# Exploring mutations in a nanobody against Gp206

The target is Gp206, represented here by a short chain that may be one domain of the protein. Its binding site spans β-strands and an adjoining helical stretch, mixing hydrophobic and polar side chains.

Target sequence: MNKVTVLLERSPYRYVSVGILDNGYPDYRIQKFDEWTKRYKDMYLCDNAMQIDTAMEDFEYTKWLDPDPEVGAYRKWN

Starting nanobody sequence: QVQLVESGGGLVQAGGSLRLSCAVSGRLSRYYAVGWFRQAPGKEREFVATISWSDGSTLYADSVKGRFTISRDTAKNMVFLQMNSLKIEDTALYYCAVTFVVPGRSSIPPELALYWGQGTQVTVSS

Computed backbone of the complex, before any changes:
Amino acid sequence: MNKVTVLLERSPYRYVSVGILDNGYPDYRIQKFDEWTKRYKDMYLCDNAMQIDTAMEDFEYTKWLDPDPEVGAYRKWN
Amino acid sequence: QVQLVESGGGLVQAGGSLRLSCAVSGRLSRYYAVGWFRQAPGKEREFVATISWSDGSTLYADSVKGRFTISRDTAKNMVFLQMNSLKIEDTALYYCAVTFVVPGRSSIPPELALYWGQGTQVTVSS
Repeated sequence: MNKVTVLLERSPYRYVSVGILDNGYPDYRIQKFDEWTKRYKDMYLCDNAMQIDTAMEDFEYTKWLDPDPEVGAYRKWN
Repeated sequence: QVQLVESGGGLVQAGGSLRLSCAVSGRLSRYYAVGWFRQAPGKEREFVATISWSDGSTLYADSVKGRFTISRDTAKNMVFLQMNSLKIEDTALYYCAVTFVVPGRSSIPPELALYWGQGTQVTVSS
């Protein structure tokens, strides 16, 4: 059973560890809240602790990793 | 890019006190904590205490609560572990470590540690 450990929540994102990879390192992920399903979904699977720490420190980097970072603003275009 | 150097270990009688120091070089994220783990011979490394780098919040293993106090000196970039009322069971190699802060957890698994020091030996005699 994979236990989700939340390191930081910064809506709509949360930064998590979801277990240990085969190589012994934590499986770090950035998840995004999906308003349709009301659940967090994996947005980006981080390569290492440094990458997730960079995203936690730099919200613009988190948004750069997100394929659709401006869902609310995007809806206003239509 | 973070280096940790422990000092202050030694031999002490049961019931005595000892203060460990950890010099931190390099930059620490506001989402990190600095703390201590220990490893007795034949056992796995276990969590002892951490202090959050951003706000100074502390977390202690149940086995050391009330006896150990973690503190920091941000001007000197140092972390300290004051160990009082030492027991023979506290004998271990003590490691300074940098971890992520994990909100709502009662302990930090060693797998979340990002950087480790080389360790300093604490031996408690009867």

Numbering runs sequentially along each chain, not by an antibody scheme. All structures and effects on binding below are a model's predictions, not measurements.

The nanobody initially used two loops. CDR1, including residues 29–32, lay mainly against the target's helical Asp53, Met56 and Glu57. CDR3, including residues 100–115, reached across the strands. Each design added mutations to the running best, beginning with this nanobody. Residues belong to the binder unless assigned to the target.

## Tyr32→His + Val101→Ala + Leu114→Pro

These mutations lowered predicted binding. Tyr32 had hydrogen-bonded to target Asp53, while Val101 and Leu114 only grazed the site. The variant could not be placed reliably, so its contacts offered no explanation.

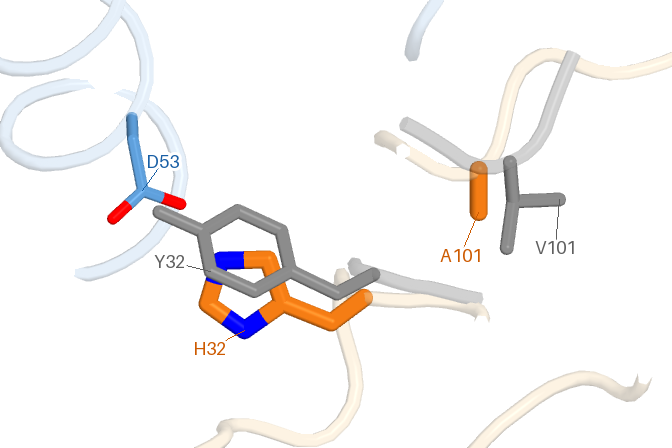
Tyr32→His and Val101→Ala are overlaid on the earlier pose near target Asp53, with old side chains gray, new ones orange and target residues blue. The close-ups each come from a single predicted structure, whose polar contacts are dashed; the text counts only contacts that most of the models share.

## Phe100→Tyr + Pro103→Leu + Arg105→Ser

This set may have made the binder far more potent, according to the model, and became the running best. Tyr100 kept the ring against target Leu7, Tyr28 and Met56, losing Ile52 but hydrogen-bonding to Asp53, which Ser29 released. Leu103, unlike proline, has a backbone NH; it formed a backbone hydrogen bond with target Val6 and touched Leu8. Ser105 gave up a hydrogen bond to target Thr5 but removed a positive charge near target Lys3. Any of these could have helped.

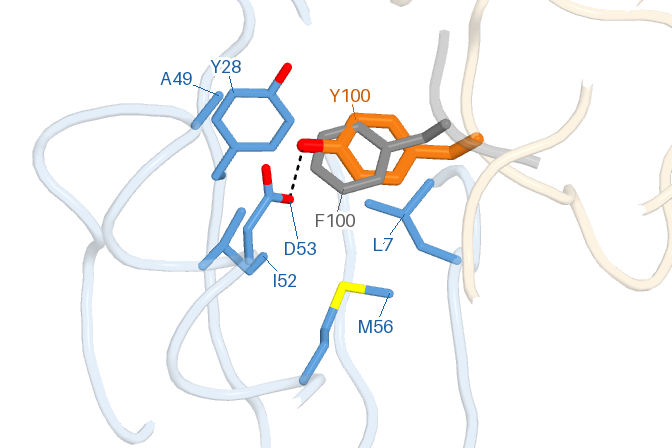
Phe100→Tyr is shown among target Leu7, Tyr28, Ala49, Ile52, Asp53 and Met56.

## Ser29→Thr + Tyr32→His + Leu112→Ile

In this variant, predicted recognition was poorer. Thr29 touched target Glu57 without serine's hydrogen bond, and His32 kept the bond to target Asp53 with less packing. Ile112 traded target Pro26 for Ser17 and met target Tyr28 through a backbone hydrogen bond. These exchanges revealed no clear culprit.

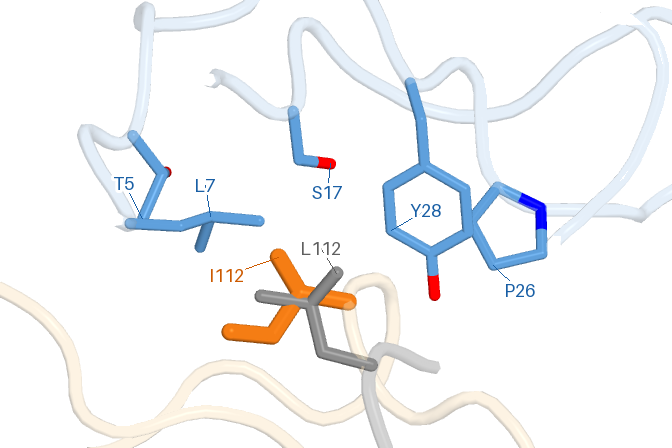
Leu112→Ile is shown with target Thr5, Leu7, Ser17, Pro26 and Tyr28.

## Arg30→Ser + Glu111→Asp + Leu114→Phe

Carrying these mutations, the nanobody was predicted to be much weaker than the running best, with no dependable pose. Arg30 and Leu114 had been peripheral, while Glu111 had rested against target Ile20. The shorter aspartate may have failed to reach it.

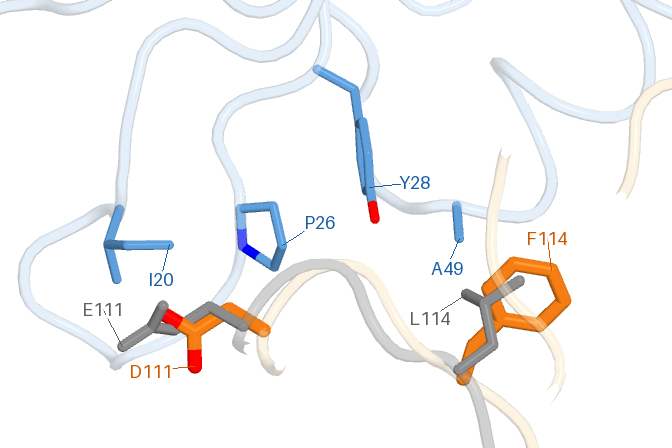
Glu111→Asp and Leu114→Phe are shown with target Ile20, Pro26, Tyr28 and Ala49.

## Tyr32→Arg + Tyr100→Val + Val102→Phe

Per the model, these mutations probably impaired recognition severely, leaving the binding mode uncertain. Both tyrosines had hydrogen-bonded to target Asp53, and valine offers neither Tyr100's hydroxyl nor its broad ring. Phe102 also added bulk where valine had met target Thr5.

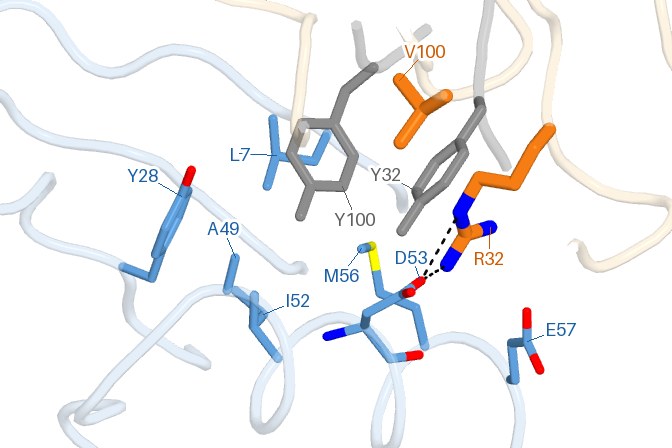
Tyr100→Val and Tyr32→Arg are shown near target Leu7, Tyr28, Asp53, Met56 and Glu57.

## Tyr100→His + Leu112→Ile + Leu114→Met

The predicted outcome was a steep decline. His100 still hydrogen-bonded to target Asp53 but no longer packed against it. Ile112 kept target Pro26 while losing Thr5 and Tyr28, and Met114 made only glancing contact. Preserving the hydrogen bond was apparently insufficient when packing thinned.

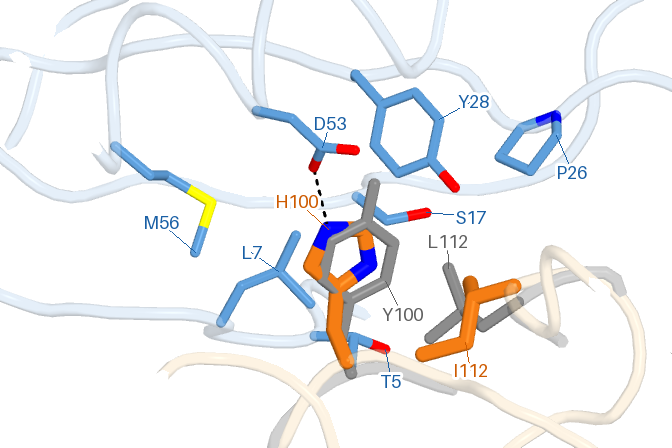
Tyr100→His and Leu112→Ile are shown near target Thr5, Leu7, Pro26, Tyr28, Asp53 and Met56.

## Tyr100→Phe + Val102→Ile + Leu103→Pro

This combination was predicted to reduce potency. Phe100 regained target Ile52 but lost the hydrogen bond to Asp53, which Ser29 picked up again. Pro103 lost the backbone bond to target Val6, and Ile102 simply kept target Thr5. With Ser105 retained, the decline suggested that at least one of the two reverted positions had contributed to the earlier gain.

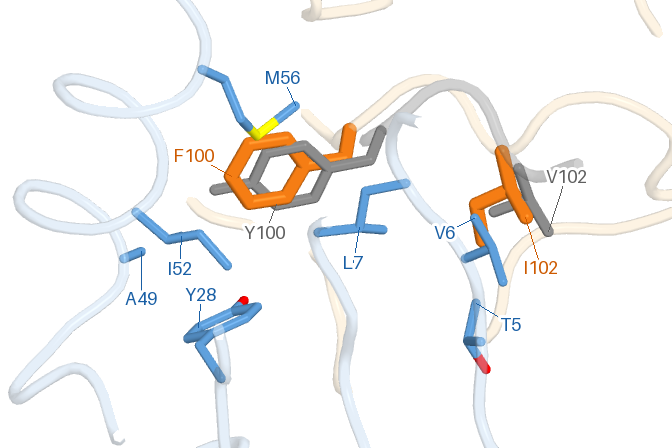
Tyr100→Phe and Val102→Ile are shown near target Thr5, Leu7, Tyr28, Ile52 and Met56.

## Ser29→Asn + Val101→Trp + Leu114→Val

Modelled recognition was much poorer in this variant. Asn29 preserved the hydrogen bond to target Glu57, Trp101 stayed marginal despite its size, and Val114 drew away from the target. Such modest contact changes did not explain so large a drop.

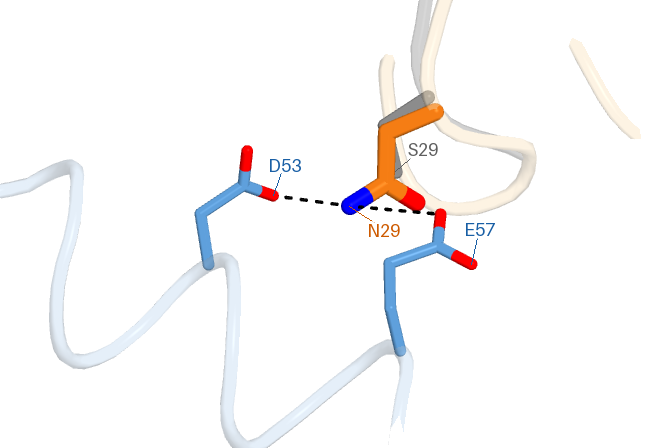
Ser29→Asn is shown beside target Asp53 and Glu57.

## Tyr100→Asp + Val101→Ile + Leu112→Tyr

With these mutations, the binder was expected to be far weaker, and no credible complex emerged. Asp100 replaced a well-packed ring with a negative charge that would plausibly repel target Asp53. Tyr112 might also have crowded leucine's place beside target Thr5, Pro26 and Tyr28.

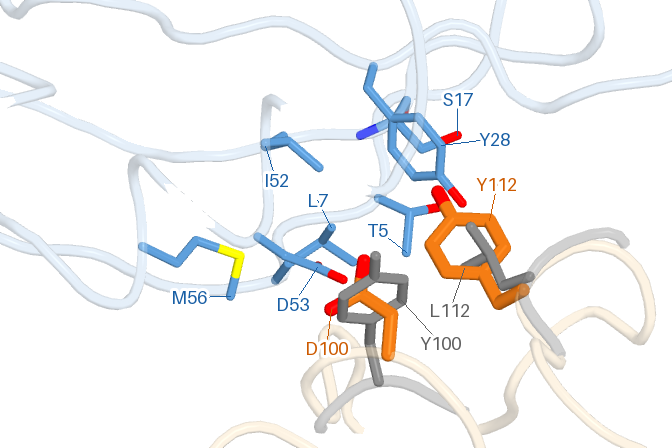
Tyr100→Asp and Leu112→Tyr are overlaid on the earlier pose near target Thr5, Leu7, Tyr28, Asp53 and Met56.

## Ser29→Asn + Tyr31→Thr + Leu114→Ile

The model indicated that this set greatly impaired recognition. Tyr31 had spanned target Leu8, Met56 and Glu57 and hydrogen-bonded to target Arg10; the small threonine reached only Met56. Asn29 touched target Glu57 without a hydrogen bond, and Ile114 made no lasting contact. Losing the ring seemed the likeliest cause.

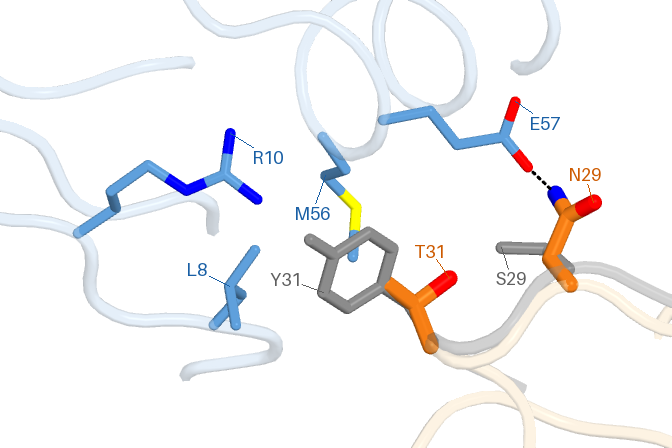
Tyr31→Thr and Ser29→Asn are shown with target Leu8, Arg10, Met56 and Glu57.

## Tyr32→Pro + Glu111→Gln + Leu114→Ser

Predicted binding fell sharply, and the pose was unresolved. Proline cannot donate Tyr32's hydrogen bond to target Asp53 and may have distorted CDR1. Gln111 removed a charge beside target Ile20, and Ser114 made a peripheral position polar, but their effects could not be separated.

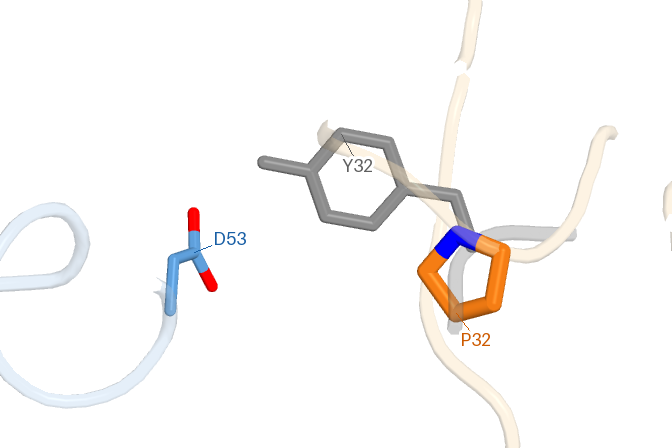
Tyr32→Pro is overlaid on the earlier pose beside target Asp53.

## Arg30→Leu + Tyr100→Leu + Leu103→Val

These mutations probably made the binder far less potent, as the model saw it, and gave no trustworthy pose. Leucine is hydrophobic but lacks Tyr100's flat face and its hydroxyl for target Asp53. β-Branched Val103 may also have fitted differently against target Val6 and Leu8.

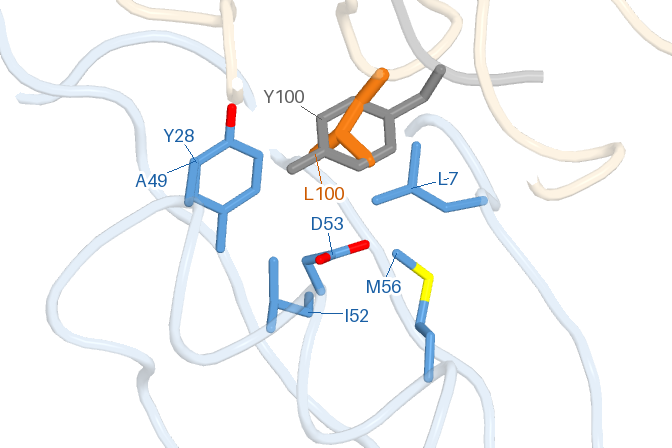
Tyr100→Leu is shown among target Leu7, Tyr28, Ala49, Ile52, Asp53 and Met56.

## Tyr31→Ala + Leu103→Lys + Leu112→Asp

Computed recognition was much worse here, with no settled placement. Alanine removed the ring covering target Leu8 and Met56, while charged residues replaced leucines that had met target Val6, Leu8, Pro26 and Tyr28. All three mutations plausibly sacrificed hydrophobic packing.

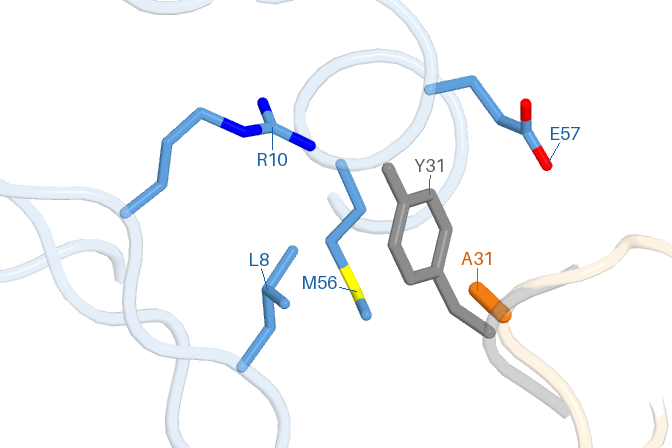
Tyr31→Ala is overlaid on the earlier pose near target Leu8, Met56 and Glu57.

## Val102→Leu + Leu112→Ile + Leu114→Pro

Carrying this set, the nanobody was predicted to bind more strongly and became the running best. The longer Leu102 reached target Leu7 as well as Thr5. Ile112 kept target Thr5, exchanged Pro26 for Ser17 and made a backbone hydrogen bond with Tyr28. Pro114 settled against target Tyr28 and Ala49, and Tyr115 also reached Ala49. These gains apparently outweighed Leu103's lost contacts with target Val6 and Leu8.

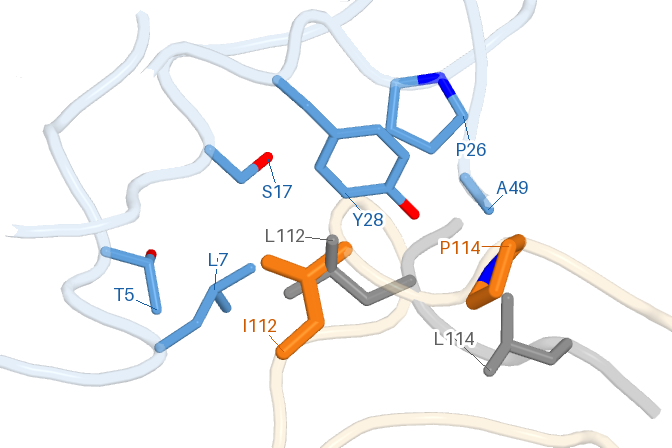
Leu112→Ile and Leu114→Pro are shown near target Thr5, Ser17, Pro26, Tyr28 and Ala49.

## Ser29→Thr + Tyr32→His + Val101→Ala

Per the model, these mutations probably enhanced recognition, and they were carried forward. Thr29 exchanged a hydrogen bond for packing against target Glu57, His32 kept the bond to target Asp53, and Ala101 remained marginal. The contacts did not explain the gain. Each mutation had appeared in an earlier losing design, so its effect presumably depended on its companions.

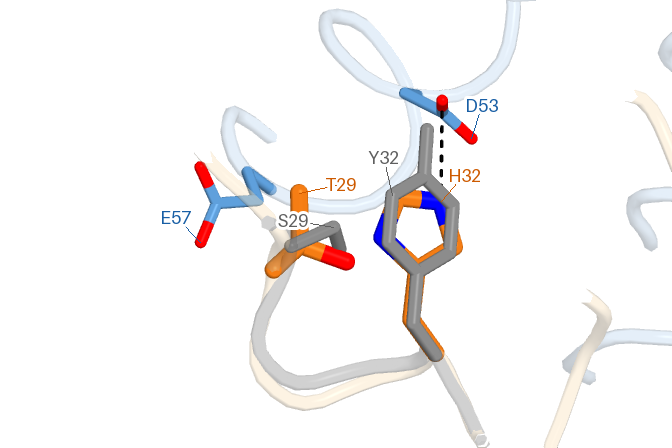
Ser29→Thr and Tyr32→His are shown beside target Asp53 and Glu57.

## Thr29→Lys + Tyr100→Phe + Glu111→His

The result was a large predicted decline, with a shifted pose. Lys29 still touched target Glu57, but Phe100 lost the hydrogen bond to target Asp53, and His111 moved from target Ile20 to Tyr25. Leu102 and Ile112 both left target Thr5. New contacts, including Pro109 with target Ile20, apparently did not compensate.

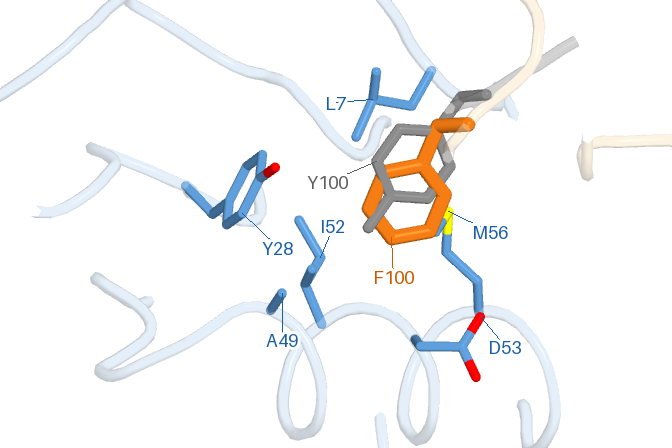
Tyr100→Phe is shown among target Leu7, Tyr28, Ala49, Ile52, Asp53 and Met56.

## Tyr31→Lys + Ile112→Leu + Ala113→Pro

This combination was expected to cost much of the binder's potency, and its placement was unreliable. Lysine could complement target Glu57 but would poorly replace a ring against target Leu8 and Met56. Leu112 and Pro113 may also have reshaped the loop where it hydrogen-bonded to target Tyr28.

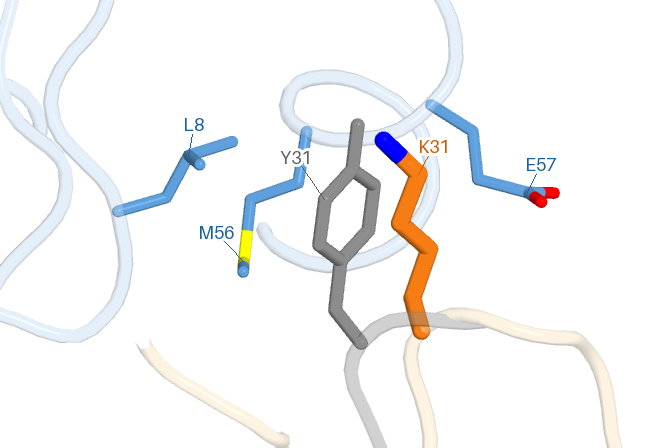
Tyr31→Lys is overlaid on the earlier pose near target Leu8, Met56 and Glu57.

## The resulting nanobody

The overall best carried Ser29→Thr + Tyr32→His + Phe100→Tyr + Val101→Ala + Val102→Leu + Pro103→Leu + Arg105→Ser + Leu112→Ile + Leu114→Pro. It was predicted to bind far better than the start, with a confidently modelled interface.

Final sequence: QVQLVESGGGLVQAGGSLRLSCAVSGRLTRYHAVGWFRQAPGKEREFVATISWSDGSTLYADSVKGRFTISRDTAKNMVFLQMNSLKIEDTALYYCAVTYALLGSSSIPPEIAPYWGQGTQVTVSS

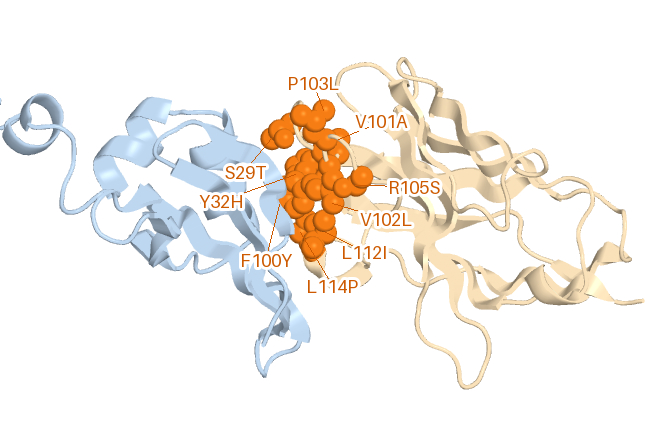
The final complex shows the target in pale blue and the binder in pale orange, with side chains that differ from the start as orange spheres.

## What Gp206 wants from a binder

The predictions favored two aromatic anchors: Tyr100, covering target Leu7, Tyr28 and Met56 while hydrogen-bonding to Asp53, and Tyr31, covering target Leu8, Met56 and Glu57. The acidic helix suited a hydrogen-bonding ring at position 32, histidine or tyrosine, with Thr29 and a salt-bridging Arg30 beside target Glu57.

Across the strands and toward target Ala49, the model favored nonpolar Leu102, Ile112 and Pro114 together, supported by Tyr115, with Glu111 retained against target Ile20.

The predictions argued against replacing Tyr31, Tyr100 or Glu111, placing negative charge near target Asp53, or putting charges into the hydrophobic contacts. Because mutations always came in groups, these preferences are inferences, and a mutation from a losing set may still suit a different background.